Engineer: The target is a TetR/AcrR family transcriptional regulator from Rhodospirillales.

Target sequence: MALRQRRIRGTRDAEAAKAAILASAVREFTAKGLAGARMDEVARGAEVAKGLVFHHFGSKQGLWVAALEHVYTLLRVGQDETALDALGPVEGMRRLAHDTFRLFRAHPEIVALMNEENLHSGRHLRAAKGIPRLYNPLFATIERLLAAGRAQNLFRDDVDVTALYIAMSGLGYFYCANRWTLSAAFAGNLFDADRLGTYEEMLGEMVMAYLRKPR

Starting minibinder: MFGLSDDELEEKVAKIKNPDIKEAVKRAIKLIKALEDVKSEEIKELLEDMKDLIEILIIEGDKYSEEEREDLAKRLKKIFDEVEAEAKAQS

This is the structural model for those sequences.
């Protein structure tokens, strides 16, 4: 009894500390970038000794890879592929476009870490071996929606699934990644509710206009 | 380094009780100084990790158990080996 309780408590405490460290790291990386982030500040924000950060993550690079894995997982968990299938080809694809924009909008840490990693030519992301597999269910769902839309004579043939997803996600990503410069250039808040809603609707319509079988 | 003069750094390293840890720290400091002009971003990041571990061991070491200090030194040695392997591959 006592040994089992101590093992269960110890595991739960270690997982809680690891989660707290990771959450603090994502905040620090979002604010300061990879080079500017400080392991002292990560430890302070998680209320742990700095040595414990190294214990759980090995290095700042290891922590950065874990932060990247976290934000990619957050992006993928926010989409329910079963729900997309259930909506059918038109509404499923529209929902995917809307959900992608909503996730980037809701999670500025995703955009921040992705932007930063591109400055490093993705060399840390390559160490995150599980990330490519996160996209397998999504791409399978997109292929099913496209096939269903073709079978119903609604969608065009010969759609490149990867290119479609890049274009769709790129429309949402660009808006969110350039929020501050676009707001300044257009002298307005691009993140007010009306502008976000209008863009979300337009993004869905642009994807559908591409997919729609020409008459 | 860490806001310390070379003499202050040497004094801190000399106070390390565990001879294996002291040697790992001495070797790591030497490697960091030897590579201070390196261009490789990958090596620079590994060097920053080594600096963080050295700082913990020489400044905050008494906050950790001997087992914890040995674990941190083991990680320092691992990163040291990665720096050497990466530097060799790039030359």
């Amino acid at each position: 009894m006592a040994l089992r309780q101590r093992r269960i408590r110890g595991t739960r405490d270690a997982e809680a500390a690891k989660a707290a460290i990771l959450a603090s790291a994502v905040r620090e990386f979002t604010a300061k970038g990879l080079a500017g982030a400080r392991m002292d500040e990560v430890a302070r924000g998680a209320e742990v000794a700095k040595g414990l950060v190294f214990h759980h993550f090995g290095s700042k690079q290891g922590l950065w890879v874990a932060a990247l894995e976290h934000v990619y997982t957050l992006l993928r968990v926010g989409q329910d592929e079963t729900a997309l299938d259930a909506l059918g080809p038109v509404e499923g694809m529209r929902r995917l476009a809307h959900d992608t924009f909503r996730l980037f909008r809701a999670h500025p840490e995703i955009v921040a870490l992705m932007n930063e990693e591109n400055l490093h030519s993705g060399r840390h992301l390559r160490a995150a071996k599980g990330i490519p597999r996160l996209y397998n269910p999504l791409f399978a769902t997109i292929e099913r929606l496209l096939a269903a839309g073709r079978a119903q004579n609604l969608f065009r043939d010969d759609v490149d699934v990867t290119a479609l997803y890049i274009a769709m996600s790129g429309l949402g990503y660009f808006y969110c990644a350039n929020r501050w410069t676009l707001s300044a250039a257009f002298a307005g808040n691009l993140f007010d509710a009306d502008r976000l809603g209008t863009y979300e609707e337009m993004l869905g319509e642009m994807v559908m206009a591409y997919l729609r079988k020409p008459r | 380094m860490f806001g310390l003069s070379d003499d202050e750094l040497e004094e801190k390293v000399a106070k390390i009780k565990n001879p294996d840890i002291k040697e790992a720290v001495k070797r790591a400091i030497k490697l960091i100084k030897a590579l201070e002009d390196v261009k490789s971003e990958e090596i620079k990041e590994l060097l920053e990790d080594m600096k963080d571990l050295i700082e913990i061991l020489i400044i905050e070491g008494d906050k950790y158990s001997e087992e914890e200090r040995e674990d941190l030194a083991k990680r320092l040695k691992k990163i040291f080996d990665e720096v050497e392997a990466e530097a060799k591959a790039q030359s």

Every structure and binding outcome here comes from prediction rather than measurement.

What would you expect if E42D and I56L were applied to the binder?

Analyst: Expect roughly unchanged binding, so the starting sequence remains the baseline. Both replacements sit in helix 3. Leu56 lies against the target's Lys50 and Phe54 as isoleucine does, and Asp42 adds a salt bridge to target Arg123. However, the binder's Glu45 and Glu55 lose their salt bridges, which may cancel that gain.

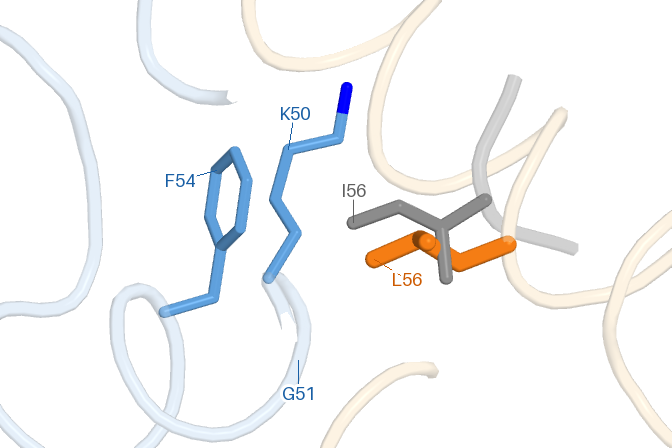
I56L beside target Lys50, Gly51 and Phe54, with the old side chain gray, the new one orange and target residues blue. Throughout, dashed lines are the polar contacts of just the one model drawn; the text follows the consensus of the predictions, so the two can differ.

Engineer: What is the expected affinity change for the E84I design?

Analyst: None to speak of is predicted. Position 84 in helix 4 makes no lasting contact with the target as either glutamate or isoleucine, so the added hydrophobic surface probably has no partner there.

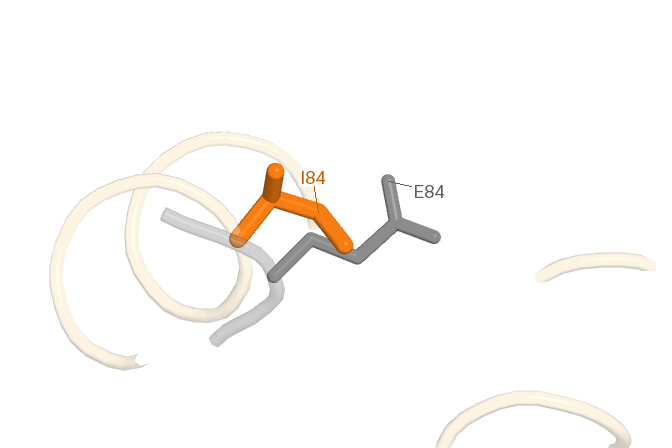
E84I, with no target residue near enough to draw.

Engineer: How would E41R with E45N change the interaction?

Analyst: It likely wouldn't, according to the prediction. In helix 3, Glu41 hydrogen-bonds to target His120, Glu45 to target Gln61 and His124, and both pair with target Arg123. Arg41 only grazes His120 and Asn45 has no stable partner, while binder Asp52 settles against target Lys50. Those polar contacts seem dispensable, but the baseline stays.

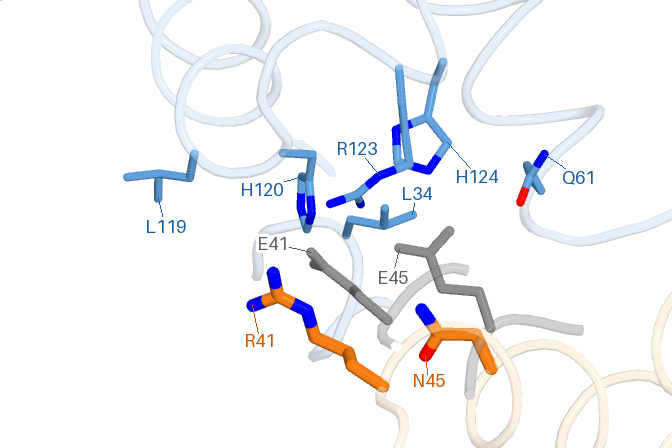
E41R and E45N with target Leu34, Gln61, His120, Arg123 and His124.

Engineer: Should the design with K17E and R75H be considered an upgrade or a downgrade from the baseline?

Analyst: A predicted upgrade, and both replacements carry forward. Loop position 17 doesn't engage the target before or after. In helix 4, Arg75 hydrogen-bonds to the backbone of target Phe54 and His55 and rests against them and Gly58. His75 keeps the Phe54 bond and the Gly58 contact. A compact ring may suit this spot better than a long, flexible arginine, but contacts are lost overall, including at binder Glu45 and Glu55. They don't explain the gain, and neither replacement can take the credit alone.

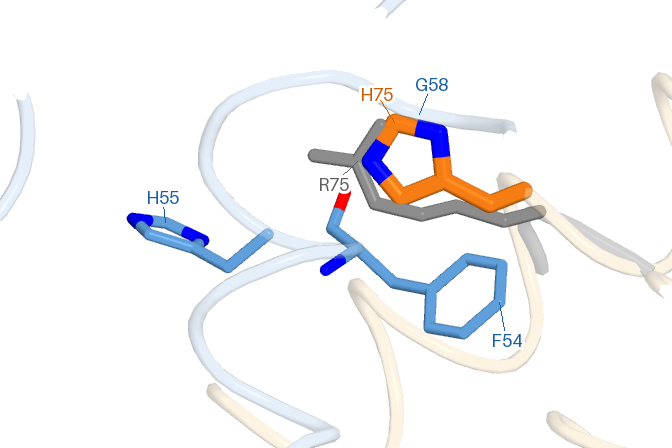
R75H beside target Phe54, His55 and Gly58.

Engineer: Is binding gained or reduced with E45K and D49E?

Analyst: Greatly reduced in the prediction, so neither is kept. In helix 3, Asp49 fits against target Phe54, Ser59 and Lys60 and hydrogen-bonds to the Lys60 backbone. Glu49 retains only that bond and the Ser59 contact. Position 45 loses its faint touch on target Leu34 and Gln61, and binder Glu42 lets go of target Arg123. New helix 4 contacts with target Phe54 and His55 don't compensate. Glutamate may be too long for position 49, though the charge reversal at 45 could contribute.

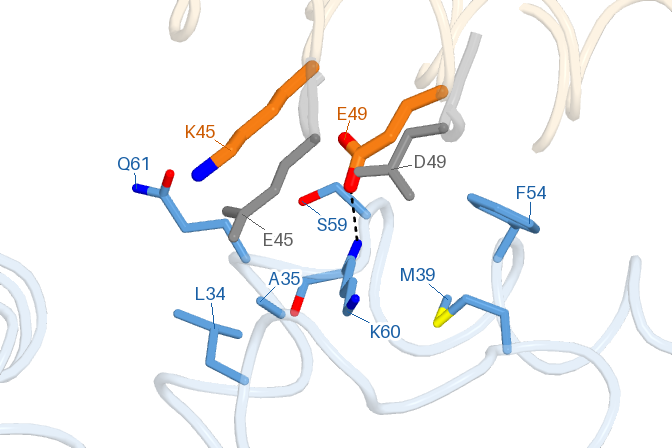
E45K and D49E with target Leu34, Phe54, Ser59, Lys60 and Gln61.

Engineer: What would you expect from S91A?

Analyst: Expect about the same binding, with no change of baseline. This is the binder's C-terminal residue, in a loop, and it holds no contact with the target with or without its hydroxyl.

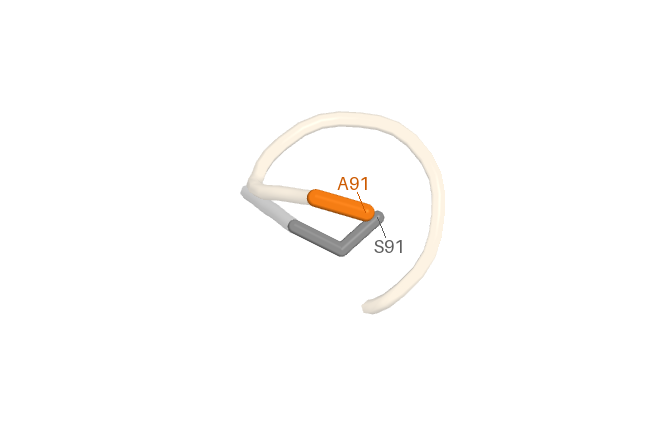
S91A, with the old binder overlaid on the new pose and no target residue close enough to show.

Engineer: What affinity change is expected for E42R with E45Q?

Analyst: Essentially none is predicted, and the baseline stands. Arg42 still leans on target Arg123, but a salt bridge becomes a meeting of like charges. One turn along helix 3, Gln45 trades a light brush with target Leu34 and Gln61 for contact with Ala35 and Lys60, including a hydrogen bond to the lysine. The gain and the repulsion may offset each other.

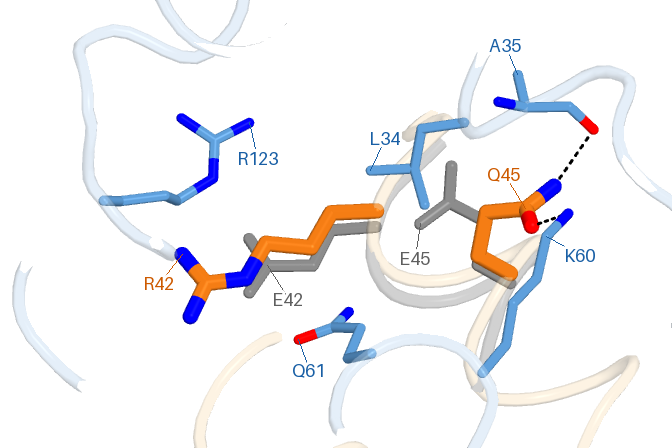
E42R and E45Q with target Leu34, Ala35, Lys60, Gln61 and Arg123.

Engineer: How would E42D with L46I change the interaction?

Analyst: It is predicted to weaken, so both are dropped. Asp42 keeps the salt bridge to target Arg123 but no longer nestles against it. Leu46, also in helix 3, skims target Gln61, whereas Ile46 has no steady contact. Binder Glu45 gains a salt bridge to target Lys60. Aspartate and isoleucine both favor helices less than the residues they replace, which might matter more than these small contact changes.

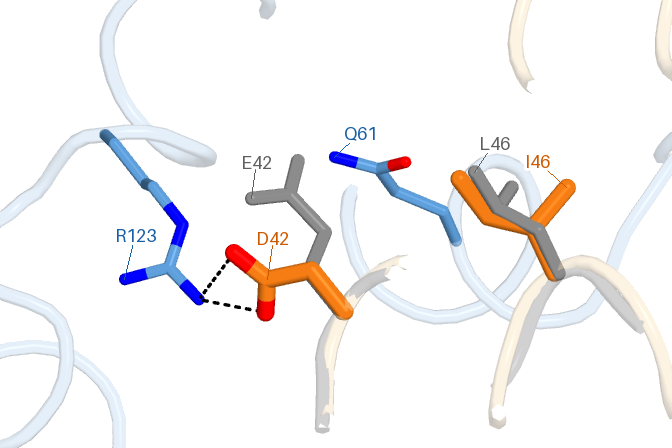
E42D and L46I beside target Gln61 and Arg123.

Engineer: Where does the design with K12R and L46D stand against the baseline?

Analyst: It is a predicted upgrade and becomes the baseline. Position 12 in helix 1 makes no lasting target contact either way, and Asp46 gives up leucine's slight touch on target Gln61. The contacts don't account for the improvement. Extra negative charge could suit a surface bearing the target's Lys60 and Arg123, but that is conjecture, and the replacements aren't tested separately.

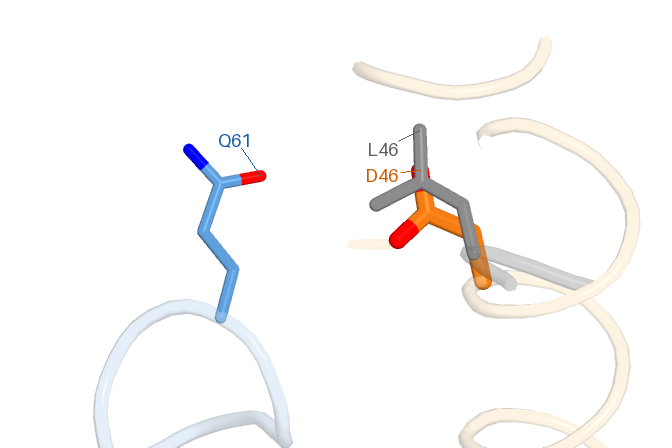
L46D beside target Gln61.

Engineer: Is binding gained or reduced with D71N?

Analyst: Gained, as modelled, and Asn71 joins the baseline. Asp71 in helix 4 already hydrogen-bonds to target His55. Asn71 does too, while also bonding to that residue's backbone and resting against it. Binder Glu68 and Leu72 close in on His55 as well, with Leu72 leaving target Gly51 and meeting Phe54. An amide can donate hydrogen bonds as well as accept them, which plausibly helps seat the helix. Here the gain belongs to a single replacement.

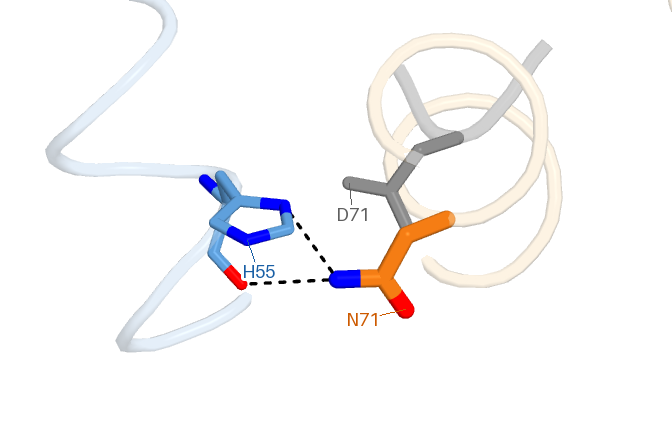
D71N beside target His55.

Engineer: What would you expect if E45R and Y64F were applied?

Analyst: Expect little change in binding, so neither carries forward. Arg45 forfeits the salt bridge to target Lys60 and sits near the like-charged target Arg123. In the binder's loop, Phe64 still covers target Gly51 but loses tyrosine's hydrogen bond to its backbone. Neither polar link appears essential.

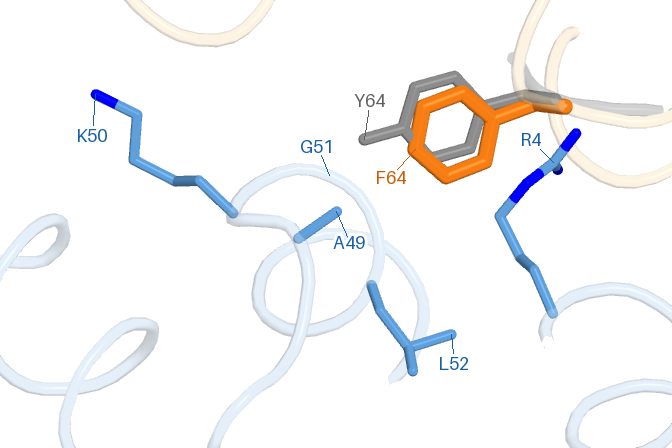
Y64F with target Arg4, Ala49, Lys50, Gly51 and Leu52.

Engineer: What is the expected affinity change for K22R?

Analyst: Nothing appreciable is predicted, and the baseline holds. This helix 2 replacement preserves the charge, and neither side chain engages the target. Binder Asp49 picks up contact with target Lys60, to no evident benefit.

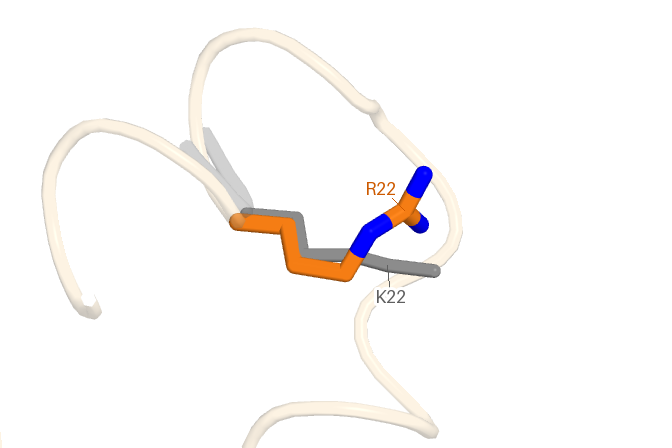
K22R, with no target residue within drawing range.

Engineer: How would L53F with I56V change the interaction?

Analyst: It would weaken it sharply, by the prediction, so both are left behind. Leu53 and Ile56 in helix 3 both press against target Phe54. Phe53 keeps that contact and extends to target Ser59, while Val56 keeps target Lys50 and Phe54 but loses Gly51. Binder Asp49 also leaves Phe54, and Glu45 moves from target Lys60 to Gln61, Arg123 and His124. The larger ring may be nudging the helix out of place, though this design alone can't separate the two replacements.

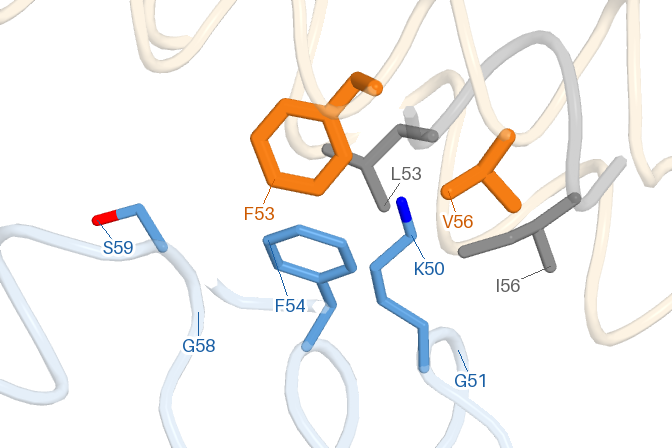
L53F and I56V with target Lys50, Gly51, Phe54, Gly58 and Ser59.

Engineer: Would E42D with L72A be an upgrade, a downgrade or a lateral move?

Analyst: A large predicted downgrade, and the baseline stays. Leu72 in helix 4 lies against target Phe54 and His55, and alanine holds neither. Binder Glu68 and Asn71 also lose their close fit with His55, including Asn71's bond to its backbone, and binder Asp52 and Glu55 end up near the like-charged target Asp40. Asp42 keeps the bridge to target Arg123 and adds a hydrogen bond to Gln61. The lost hydrophobic bulk is the likelier cause, although E42D may share the blame.

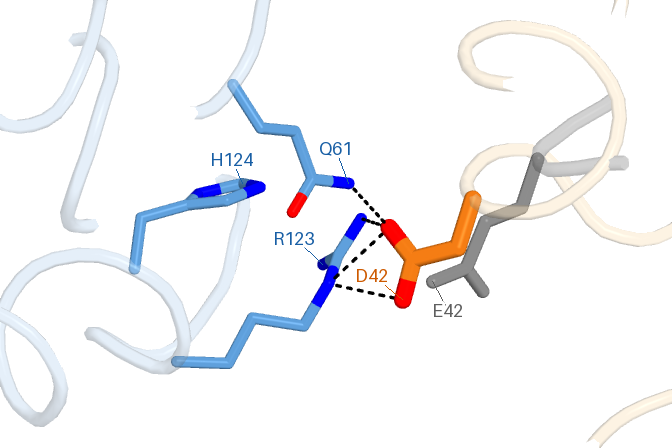
E42D beside target Gln61, Arg123 and His124.

Engineer: Is binding gained or reduced with E68Q and L72V?

Analyst: Reduced, as computed, so neither is adopted. Gln68 in helix 4 meets target His55 just as glutamate does, but Val72 loses target Phe54 and only brushes Gly51 and His55. Again, binder Asp49 leaves Phe54 and Glu45 swings from target Lys60 toward Arg123. Together with the alanine design, this suggests that position 72 needs leucine's reach.

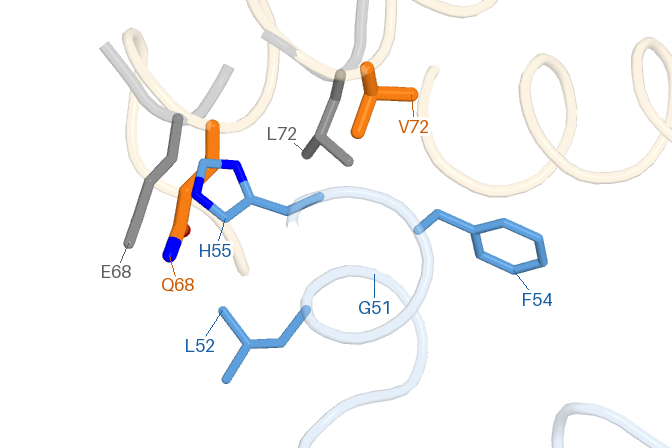
E68Q and L72V with target Gly51, Leu52, Phe54 and His55.

Engineer: What would you expect from I56V together with E68Q?

Analyst: Expect roughly unchanged binding, which leaves the baseline in place. Val56 touches target Gly51 but gives up Lys50 and Phe54, Gln68 stays on target His55, and binder Leu72 adds contact with Gly51. Since these replacements are tolerated together, their earlier partners, L53F and L72V, are the more probable causes of those losses.

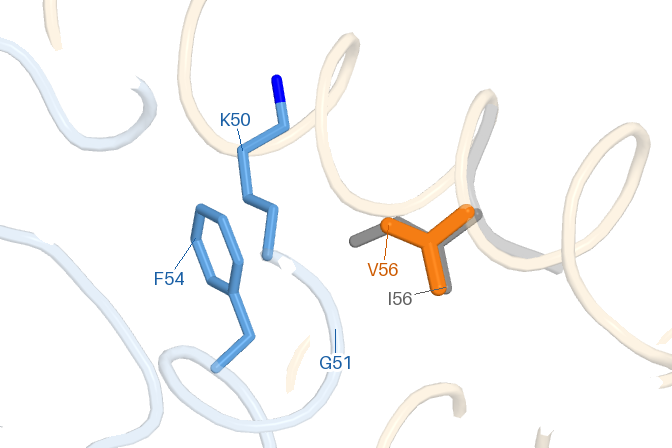
I56V beside target Lys50, Gly51 and Phe54.

Engineer: Which design is best overall?

Analyst: The one carrying K12R, K17E, L46D, D71N and R75H. It is predicted to bind far better than the start, and its interface is modelled with confidence.

Final sequence: MFGLSDDELEERVAKIENPDIKEAVKRAIKLIKALEDVKSEEIKEDLEDMKDLIEILIIEGDKYSEEERENLAKHLKKIFDEVEAEAKAQS

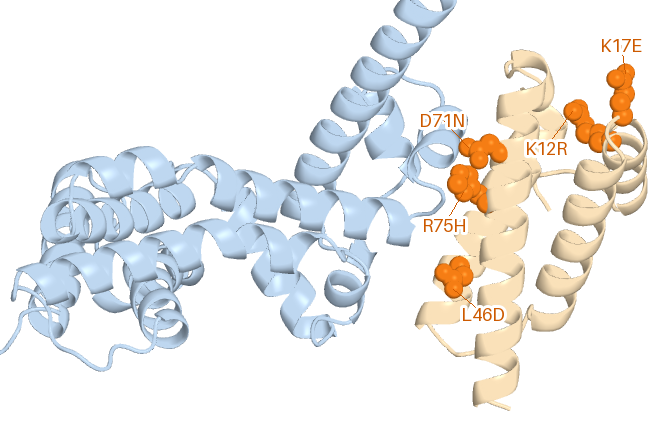
The final complex, with the target pale blue, the binder pale orange and side chains that differ from the start as orange spheres.

Engineer: What does this target want from a binder?

Analyst: The predictions favor helices 3 and 4 fitted closely around the target's Phe54 and His55. On the binder, that means leucine at 53 and 72, an aliphatic residue at 56, and compact polar side chains that hydrogen-bond to the target's backbone: Asp49, Asn71 and His75. The evidence is cleanest for Asn71, since His75, Asp46, Arg12 and Glu17 all arrive in paired replacements.

Around that core, binder Glu42, Glu45 and Asp52 pair with target Arg123, Lys60 and Lys50 respectively, though positions 42 and 45 can tolerate other residues, as can 64 and 68. With the caution that these also come in pairs, the predictions argue against shrinking Leu72, putting a bulky ring at 53, lengthening Asp49, or combining Asp42 with Ile46.